# Editing a helical minibinder against ribosomal protein uS17

A phenylalanine stands out from a β strand of the target, on a surface that mixes valines with charged side chains. The target is small ribosomal subunit protein uS17 from the Parcubacteria group, or possibly one domain of it, and the binder is a three-helix miniprotein of 63 residues.

Target sequence: MEKTTRSQSFVGVVVKTAMKDTATVRVDRFVKNAKYKKYFVRSKKHLAHDPGNTAQVGDTVTIVSTRPISKLKHFKIVSRGDSSPRGVSSAIVE

Starting binder: GPGEEDEEAAARLNRLLARVFRRFPEHERRLRAYVDAGEEESPDFLRLWAMVLRLAKEEEAAQ

This is the structural model for those sequences.
Amino acid sequence: MEKTTRSQSFVGVVVKTAMKDTATVRVDRFVKNAKYKKYFVRSKKHLAHDPGNTAQVGDTVTIVSTRPISKLKHFKIVSRGDSSPRGVSSAIVE
Amino acid sequence: GPGEEDEEAAARLNRLLARVFRRFPEHERRLRAYVDAGEEESPDFLRLWAMVLRLAKEEEAAQ
């Protein structure tokens, strides 16, 4: 069964965690400017849901779009991937 | 202001990326190919982009 709705995912870095259950995530996107035919990084901040304020400033996170939690909070953190790629225990154990 | 911080962050990252792409030109080629194909939301692109961002963080820490 094919999904008919898509979640949008971004990779970003946490820059602020002062709000309850919320992280401010700077999303860095690699884009092409068609006018100049140049590739750039563009950055934009998003509020992402983070129950328990588990993210720390400096963490690289993946956020995904979600049903609006508030007027300005339309994303949630789904992973923190900056310290260990995947199998944290398996990679380190070796 | 907030927009100013975003532009400064982007400028700094663009400088770091120039160093990463000098060391790993194949990553730049692959990222460009994904963007040209309109596949910026693909899981493979996001994995590569996350790795490149991690390399940029390591470049910054090494200085």
């Amino acid at each position: 069964m094919e999904k008919t709705t898509r979640s949008q995912s971004f990779v970003g870095v946490v820059v602020k965690t002062a709000m309850k259950d919320t992280a401010t995530v700077r999303v860095d996107r690699f884009v092409k400017n068609a006018k100049y035919k140049k590739y750039f990084v563009r950055s934009k901040k998003h509020l992402a849901h983070d129950p328990g304020n588990t993210a720390q400033v400096g963490d690289t996170v993946t956020i995904v779009s979600t049903r609006p939690i508030s007027k300005l909070k339309h994303f949630k953190i789904v992973s923190r991937g900056d310290s260990s790629p995947r199998g944290v225990s398996s990679a380190i154990v070796e | 202001g907030p927009g100013e911080e975003d532009e400064e962050a982007a400028a700094r990252l663009n400088r770091l990326l120039a160093r990463v792409f000098r060391r790993f030109p194949e990553h730049e080629r692959r990222l460009r190919a994904y963007v040209d194909a309109g596949e910026e939301e693909s899981p493979d692109f996001l994995r590569l982009w996350a790795m490149v961002l991690r390399l940029a963080k390591e470049e910054e820490a090494a200085q």

Every structure here is computed, and whether an edit strengthens or weakens binding is a prediction that no measurement has checked.

In the starting model, the binder's F21, L31, R32, V35 and W49 gather around that phenylalanine, target F30. Helix 1 lays L13, N14 and L17 against target V41, helix 2 reaches target Y39, and helix 3 crosses target S9, V11 and D28. Each variant is made from the parent, meaning the best design so far, and compared with it. Edits always refer to the binder.

## N14V

Predicted affinity is about the same with N14V. The asparagine in helix 1 rests against target V41 and hydrogen-bonds to its backbone. Valine keeps the packing but cannot make the bond, and binder L13 and W49 also lose touch with target V41. The hydrogen bond appears dispensable in this setting. The starting design remains the parent.

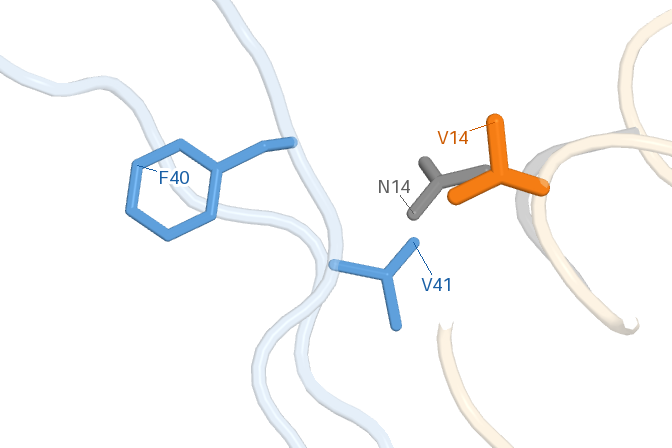
N14V beside target F40 and V41, with the old side chain in gray, the new one in orange and the target's residues in blue. Throughout, dashed lines are the polar contacts of just the one model drawn; the text goes by what most predictions agree on, which may be fewer bonds.

## L31Y

L31Y brings a large predicted loss and is dropped. Leucine in helix 2 sits against target F30, whereas the tyrosine variant cannot be placed reliably on the target, so there are no new contacts to read. A longer, rigid side chain with a polar tip may simply not fit beside the target's ring.

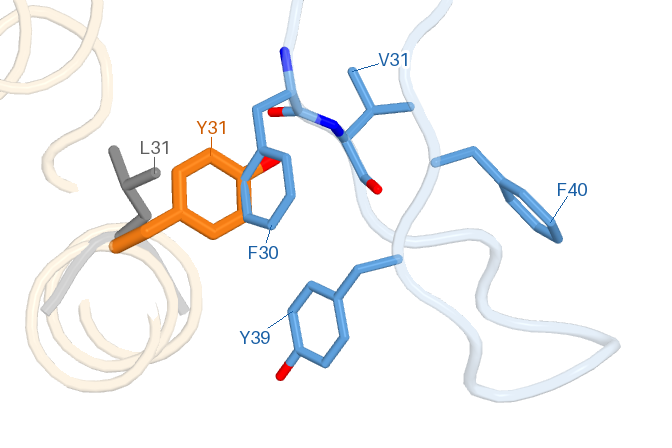
L31Y laid onto the parent's pose, with target F30, V31, Y39 and F40.

## L17M

L17M leaves predicted binding essentially unchanged. Leucine in helix 1 packs against target V41, while the more flexible methionine only grazes it. Both are hydrophobic, which may be why the looser contact is tolerated. The parent keeps its leucine.

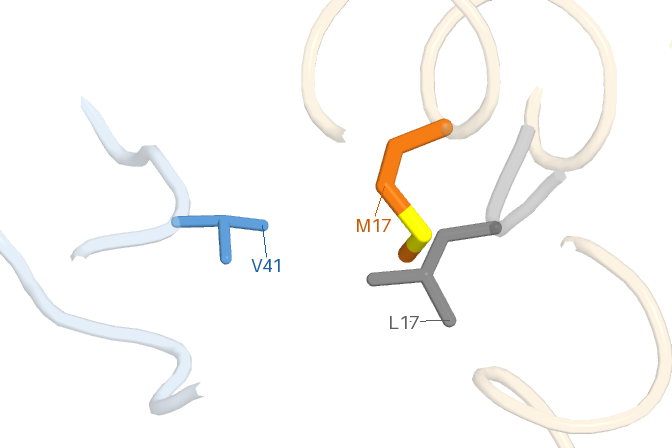
L17M next to target V41.

## P2V + A9L + L46F

The P2V + A9L + L46F variant is expected to be a weaker binder. In the N-terminal loop, V2 finds target L47, where proline had no lasting partner. In helix 1, L9 leans on target R26 as alanine did. In helix 3, F46 gives up leucine's packing against target S9 and merely brushes target G87.

The binder also shifts, breaking the salt bridge from its E5 to target K45 and the hydrogen bond from its E41 to target Q8. Those losses may outweigh the new contact, but no single edit can be blamed, and none is kept.

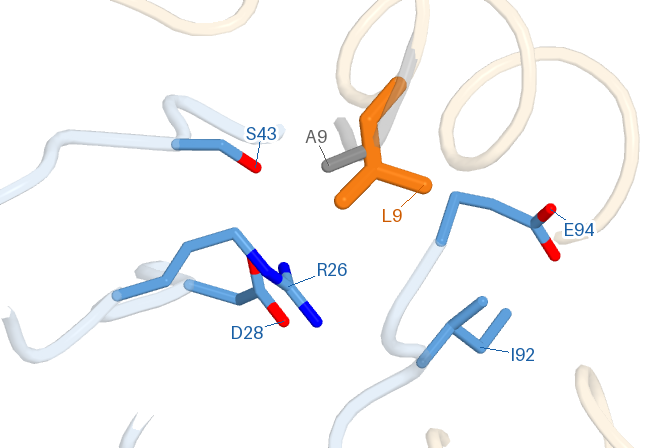
A9L with target R26, D28, S43, I92 and E94.

## A9G

There is no clear predicted gain or loss from A9G. Removing the methyl group ends the contact with target R26 and leaves only a glancing one with target S43. The pose moves, and binder E5 and E41 lose their polar links to target K45 and Q8, respectively. In exchange, binder E4 makes a backbone-to-backbone hydrogen bond with target K45, and E5 settles against target R42 and K44. The changes seem to cancel, and alanine stays.

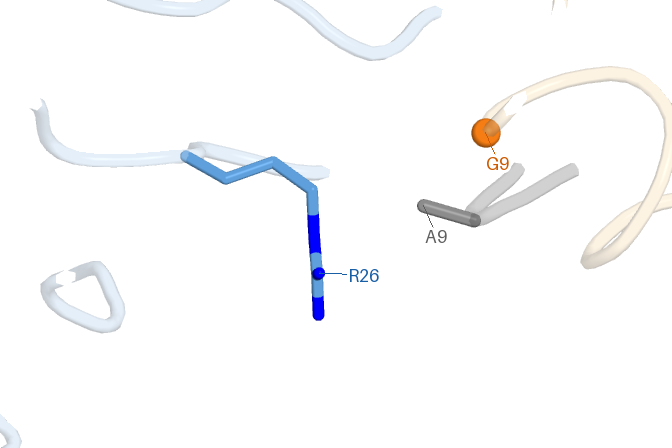
A9G beside target R26.

## R32K + M51R + K57Q

Together, R32K + M51R + K57Q give a predicted gain. Lysine at position 32 in helix 2 lies against target F30 and Y39 just as arginine did, since both offer an aliphatic stretch to an aromatic ring. Position 51 in helix 3 has no steady partner on the target before or after. Further along, Q57 trades lysine's hydrogen bond to the backbone of target G58 for light contact with target V13, G58 and T60.

The pose shifts, bringing binder A10 onto target R42, W49 onto target V11 and L53 onto target D28, while binder E41 loses its hydrogen bond to target Q8. The added packing may explain the result, although the edits' contributions cannot be separated. All three pass into the new parent.

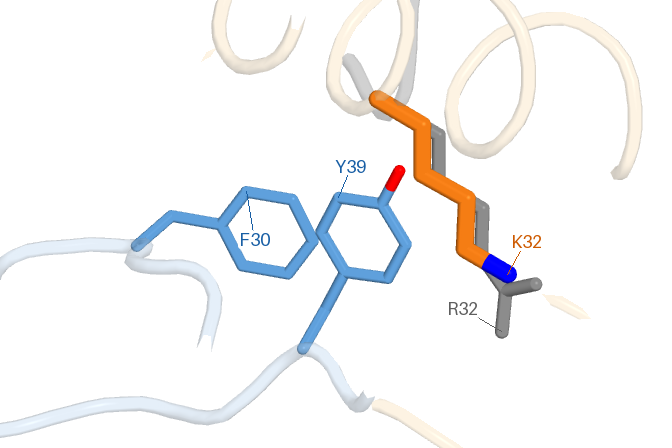
R32K with target F30 and Y39.

## L46Y

With L46Y, predicted affinity holds level. Leucine contacts target S9 and V11; tyrosine stays on V11 and hydrogen-bonds to the backbone of S9. Binder E5 picks up target K44, but binder A10, E41 and W49 lose their packing on target R42, Q8 and V11, respectively. A ring can apparently be accommodated here, though without net benefit, and the edit is not kept.

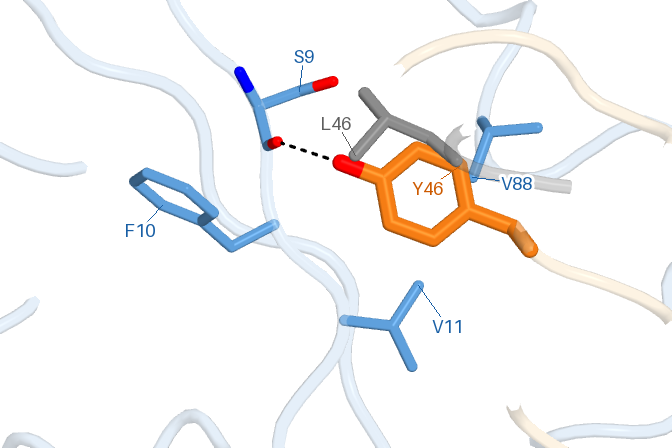
L46Y with target S9, F10, V11 and V88.

## L31T + E40R + F45G

L31T + E40R + F45G is expected to bind about as well as the parent. The smaller T31 still touches target F30. In the loop after helix 2, E40 only skimmed that residue, whereas R40 hydrogen-bonds to its backbone but puts a positive charge near target R29. G45 in helix 3 loses phenylalanine's faint contact with target F30.

Elsewhere, binder E5, L17 and D36 gain packing on target K44, F30 and Y39, respectively, while W49 and L53 come off target V11 and E41 comes off target Q8. Opposing effects could be hidden here, so threonine is not shown to be harmless alone. The parent is unchanged.

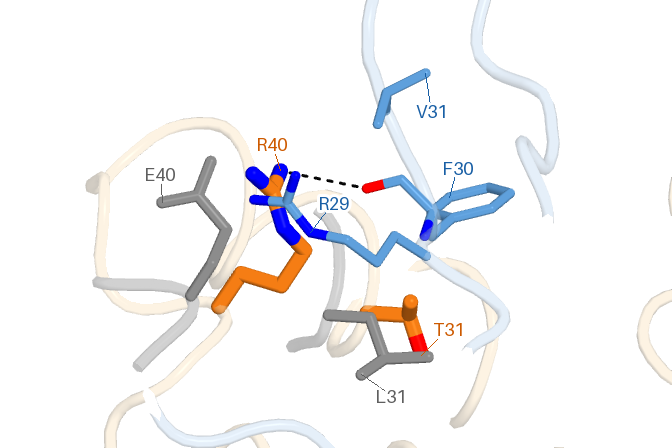
E40R and L31T with target R29, F30 and V31.

## E41H

E41H makes little difference to predicted binding. The loop glutamate rests on target Q8. Histidine keeps that contact, adds target F10 and hydrogen-bonds to the backbone of target S9. The contacts do not explain why these additions bring no advantage, and the edit is set aside.

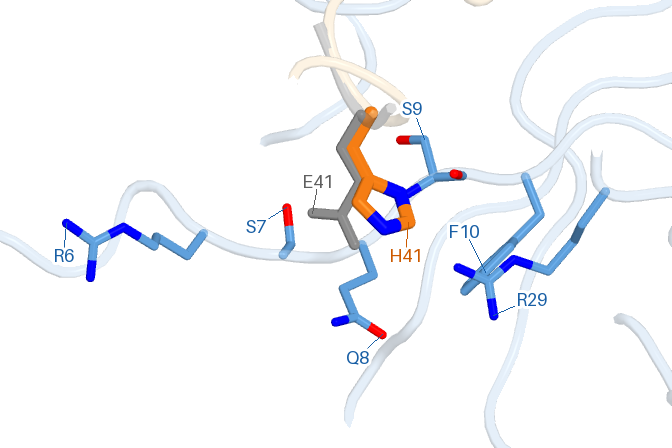
E41H with target R6, S7, Q8, S9, F10 and R29.

## W49M

Predicted affinity is higher with W49M. Tryptophan in helix 3 spans target V11, D28, F30 and V41 and hydrogen-bonds to the backbone of D28. Methionine keeps target V11, D28 and F30, giving up V41 and the bond. Around it, binder E5 gains target K44 and L46 gains target F10, while A9 leaves target R26 and A50 leaves target V11.

Position 49 thus touches less of the target than before. A slimmer, flexible side chain may let the helix seat more comfortably on the strands, though the contacts alone do not establish that. This variant becomes the parent.

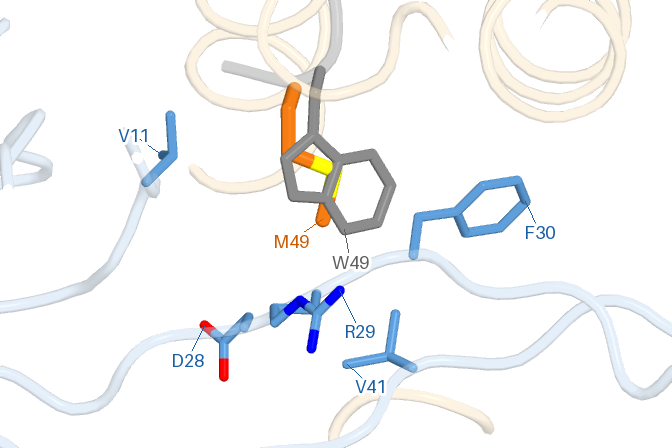
W49M with target V11, D28, R29, F30 and V41.

## E41Q

E41Q is expected to make a stronger binder. In the current parent, the glutamate forms a salt bridge with target R6 and lies against target Q8. Glutamine keeps the Q8 contact and replaces the bridge with a hydrogen bond to the backbone of target S9, while binder L46 slips off target F10.

An amide can both donate and accept hydrogen bonds, which suits an exposed strand backbone. Histidine reached the same backbone in the previous parent without a predicted gain, so glutamine's geometry or the presence of binder M49 may also matter. Q41 is carried forward.

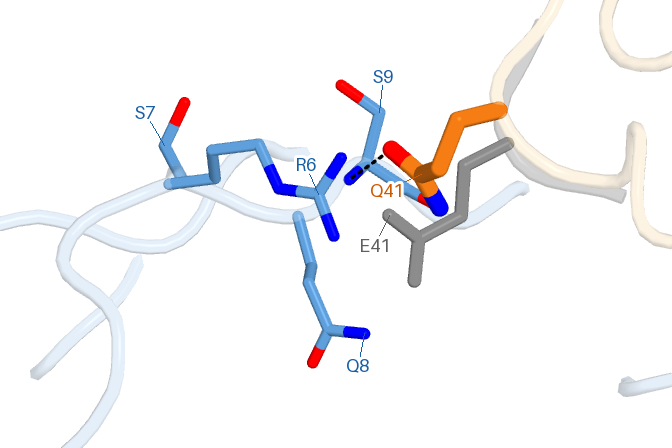
E41Q with target R6, S7, Q8 and S9.

## E4D

The prediction for E4D is essentially no change in affinity. Glutamate in the N-terminal loop brushes target S43, K44 and K45, and the shorter aspartate makes no lasting contact. Binder E5 switches its salt bridge from target R42 to K45 and leaves target K44, while binder D6 loses its backbone pairing with target S43. The loop seems to have comparable alternative arrangements along this basic strand. The parent keeps E4.

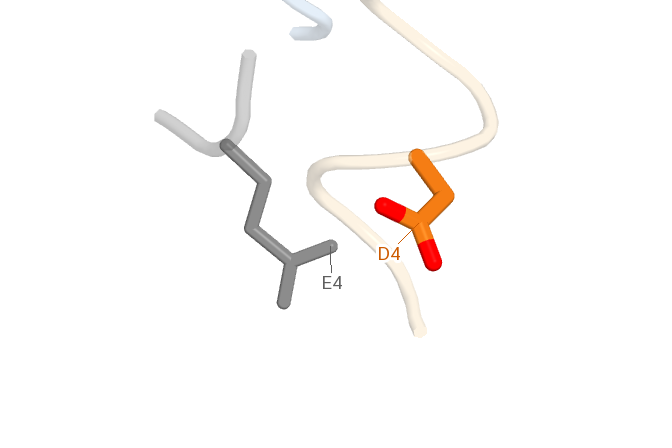
E4D, with the parent laid onto the variant's pose and no target residue near enough to draw.

## L46W

Predicted affinity is much lower with L46W. Leucine's contacts with target S9 and V11 give way to an indole against target F10, V11 and S83. Binder D6 gains target K45, but further along helix 3, L53 loses target V11 and G12, and Q57 loses the hydrogen bond it makes in this parent to the backbone of target G58. Since tyrosine was tolerated in an earlier parent, the likely problem is tryptophan's greater bulk displacing the helix. Leucine is retained.

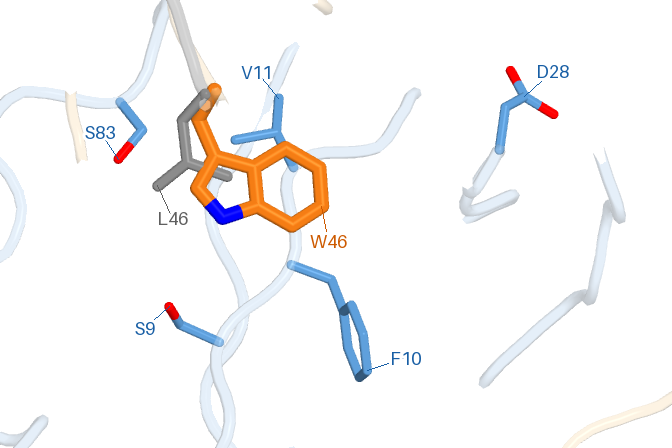
L46W with target S9, F10, V11, D28 and S83, the parent laid onto the variant's pose.

## L13D

L13D is expected to be a far weaker binder. Leucine in helix 1 covers target D28 and V41. Aspartate forms a salt bridge with target R26, but it abandons V41 and presses a negative charge against D28. Repulsion and lost hydrophobic packing probably cost more than the bridge returns. Binder A50 also gains target V11 as L53 loses target G12. The edit is discarded.

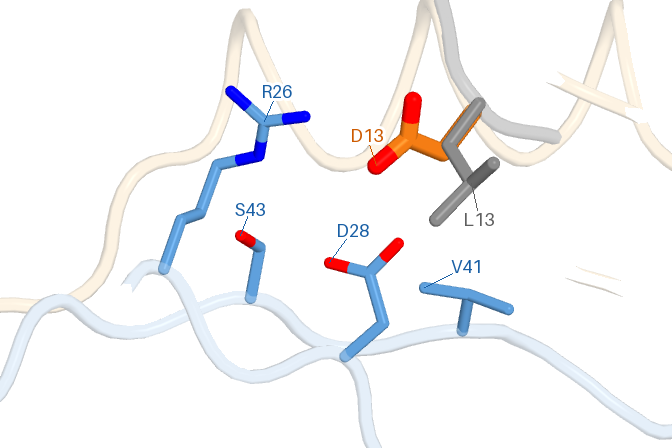
L13D with target R26, D28, V41 and S43.

## L31W + M49F + L53A

A large predicted loss follows L31W + M49F + L53A. In the parent, L31 and M49 both meet target F30, while M49 and L53 share target V11 and D28. The variant has no trustworthy pose. Crowding near target F30 would fit the L31Y result, but the rigid ring at 49 or the truncation at 53 could also be responsible. The parent stands.

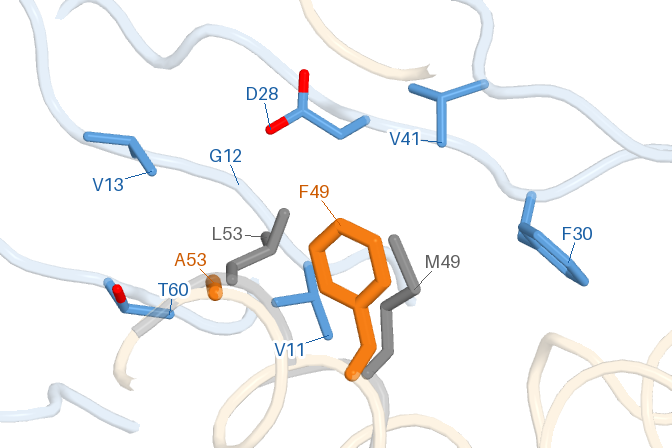
M49F and L53A laid onto the parent's pose, with target residues including V11, G12, D28 and F30.

## G3Q + A10L + K32S

For G3Q + A10L + K32S, predicted affinity is far lower. In the N-terminal loop, Q3 loses glycine's slight contacts with target K44, K45 and H46. In helix 1, L10 presses on target V41 and R42, which alanine only grazed. In helix 2, S32 keeps target Y39 but no longer reaches target F30.

Binder D6 gains a salt bridge to target K45 and loses its backbone bond to target S43, while E5 lets go of target R42 and K44. Similar loop losses were tolerated with E4D, so uncovering target F30 or adding bulk at position 10 seems the likelier cause, though neither is isolated. None of the edits is kept.

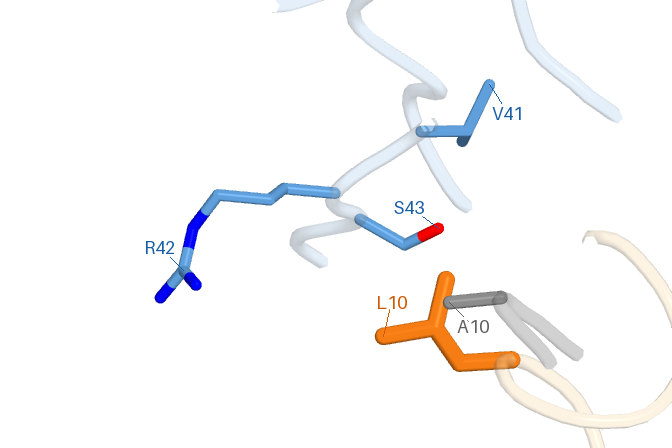
A10L with target V41, R42 and S43.

## L31I

L31I gives a predicted loss. Isoleucine still contacts target F30, and binder L17 now joins it, but binder K32 and V35 come off that ring and D36 stops packing on target Y39. Moving the branch toward the backbone seems to disturb how helix 2 sits. Threonine is also β-branched and was tolerated, although it is smaller and came with other edits, so branching alone may not be the explanation. Leucine stays.

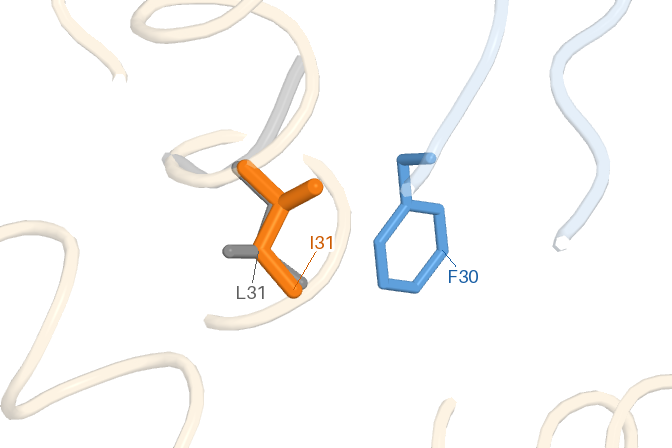
L31I beside target F30.

## A11R

A11R is predicted to be neutral for binding and is not adopted. Neither side chain at this helix 1 position has a steady contact with the target. The N-terminal loop rearranges as it did with E4D: binder E5 trades target R42 and K44 for a salt bridge to K45, and D6 loses its backbone bond to target S43.

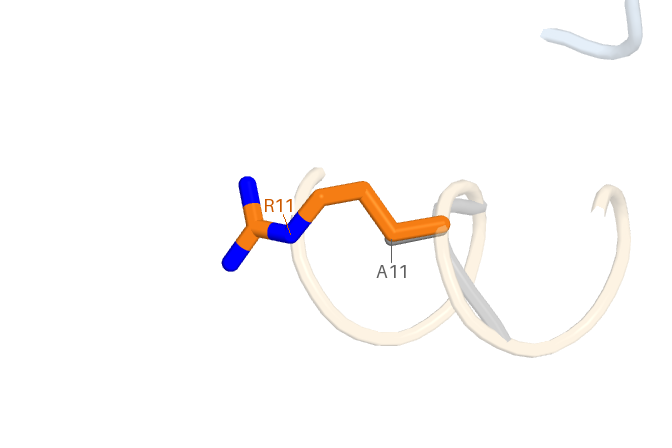
A11R, with no target residue near enough to draw.

## The final design and what the target asks for

The best design is the parent established by E41Q. It carries R32K + E41Q + W49M + M51R + K57Q, has a confidently modelled interface and is expected to be a much stronger binder than the start.

Final binder: GPGEEDEEAAARLNRLLARVFRRFPEHERRLKAYVDAGEEQSPDFLRLMARVLRLAQEEEAAQ

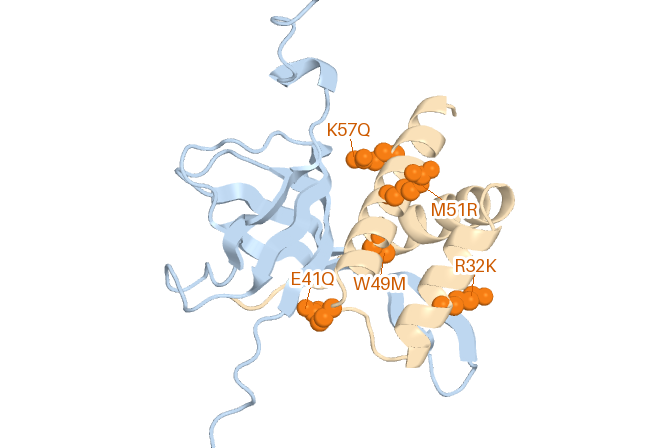
The whole final complex, with the target in pale blue, the binder in pale orange and side chains that differ from the start as orange spheres.

The predictions favor a closely fitted, mostly aliphatic surround for target F30, supplied by binder L31, V35, M49 and the stem of K32, together with F21. Leucine is the preferred shape at 31, and methionine does better than tryptophan at 49. Alongside, binder D36 pairs with target K32 and hydrogen-bonds to target Y39, although D36, F21 and V35 were never varied.

Hydrophobic side chains at binder 13 and 17 cover target V41, and leucines at 46 and 53 hold helix 3 against target V11. At the margins, binder Q41 and Q57 offer neutral amides to the backbones of target S9 and G58, with only Q41 tested alone. The N-terminal loop's salt bridges appear interchangeable.

The predictions argue against large aromatics or isoleucine at 31, tryptophan at 46 and an acid at 13 beside target D28. They also suggest caution about shortening binder residues 32 and 53, though that evidence comes only from combined edits. On this surface, a new hydrogen bond or salt bridge is not enough to raise predicted affinity, and it needs to be weighed against any packing it disturbs.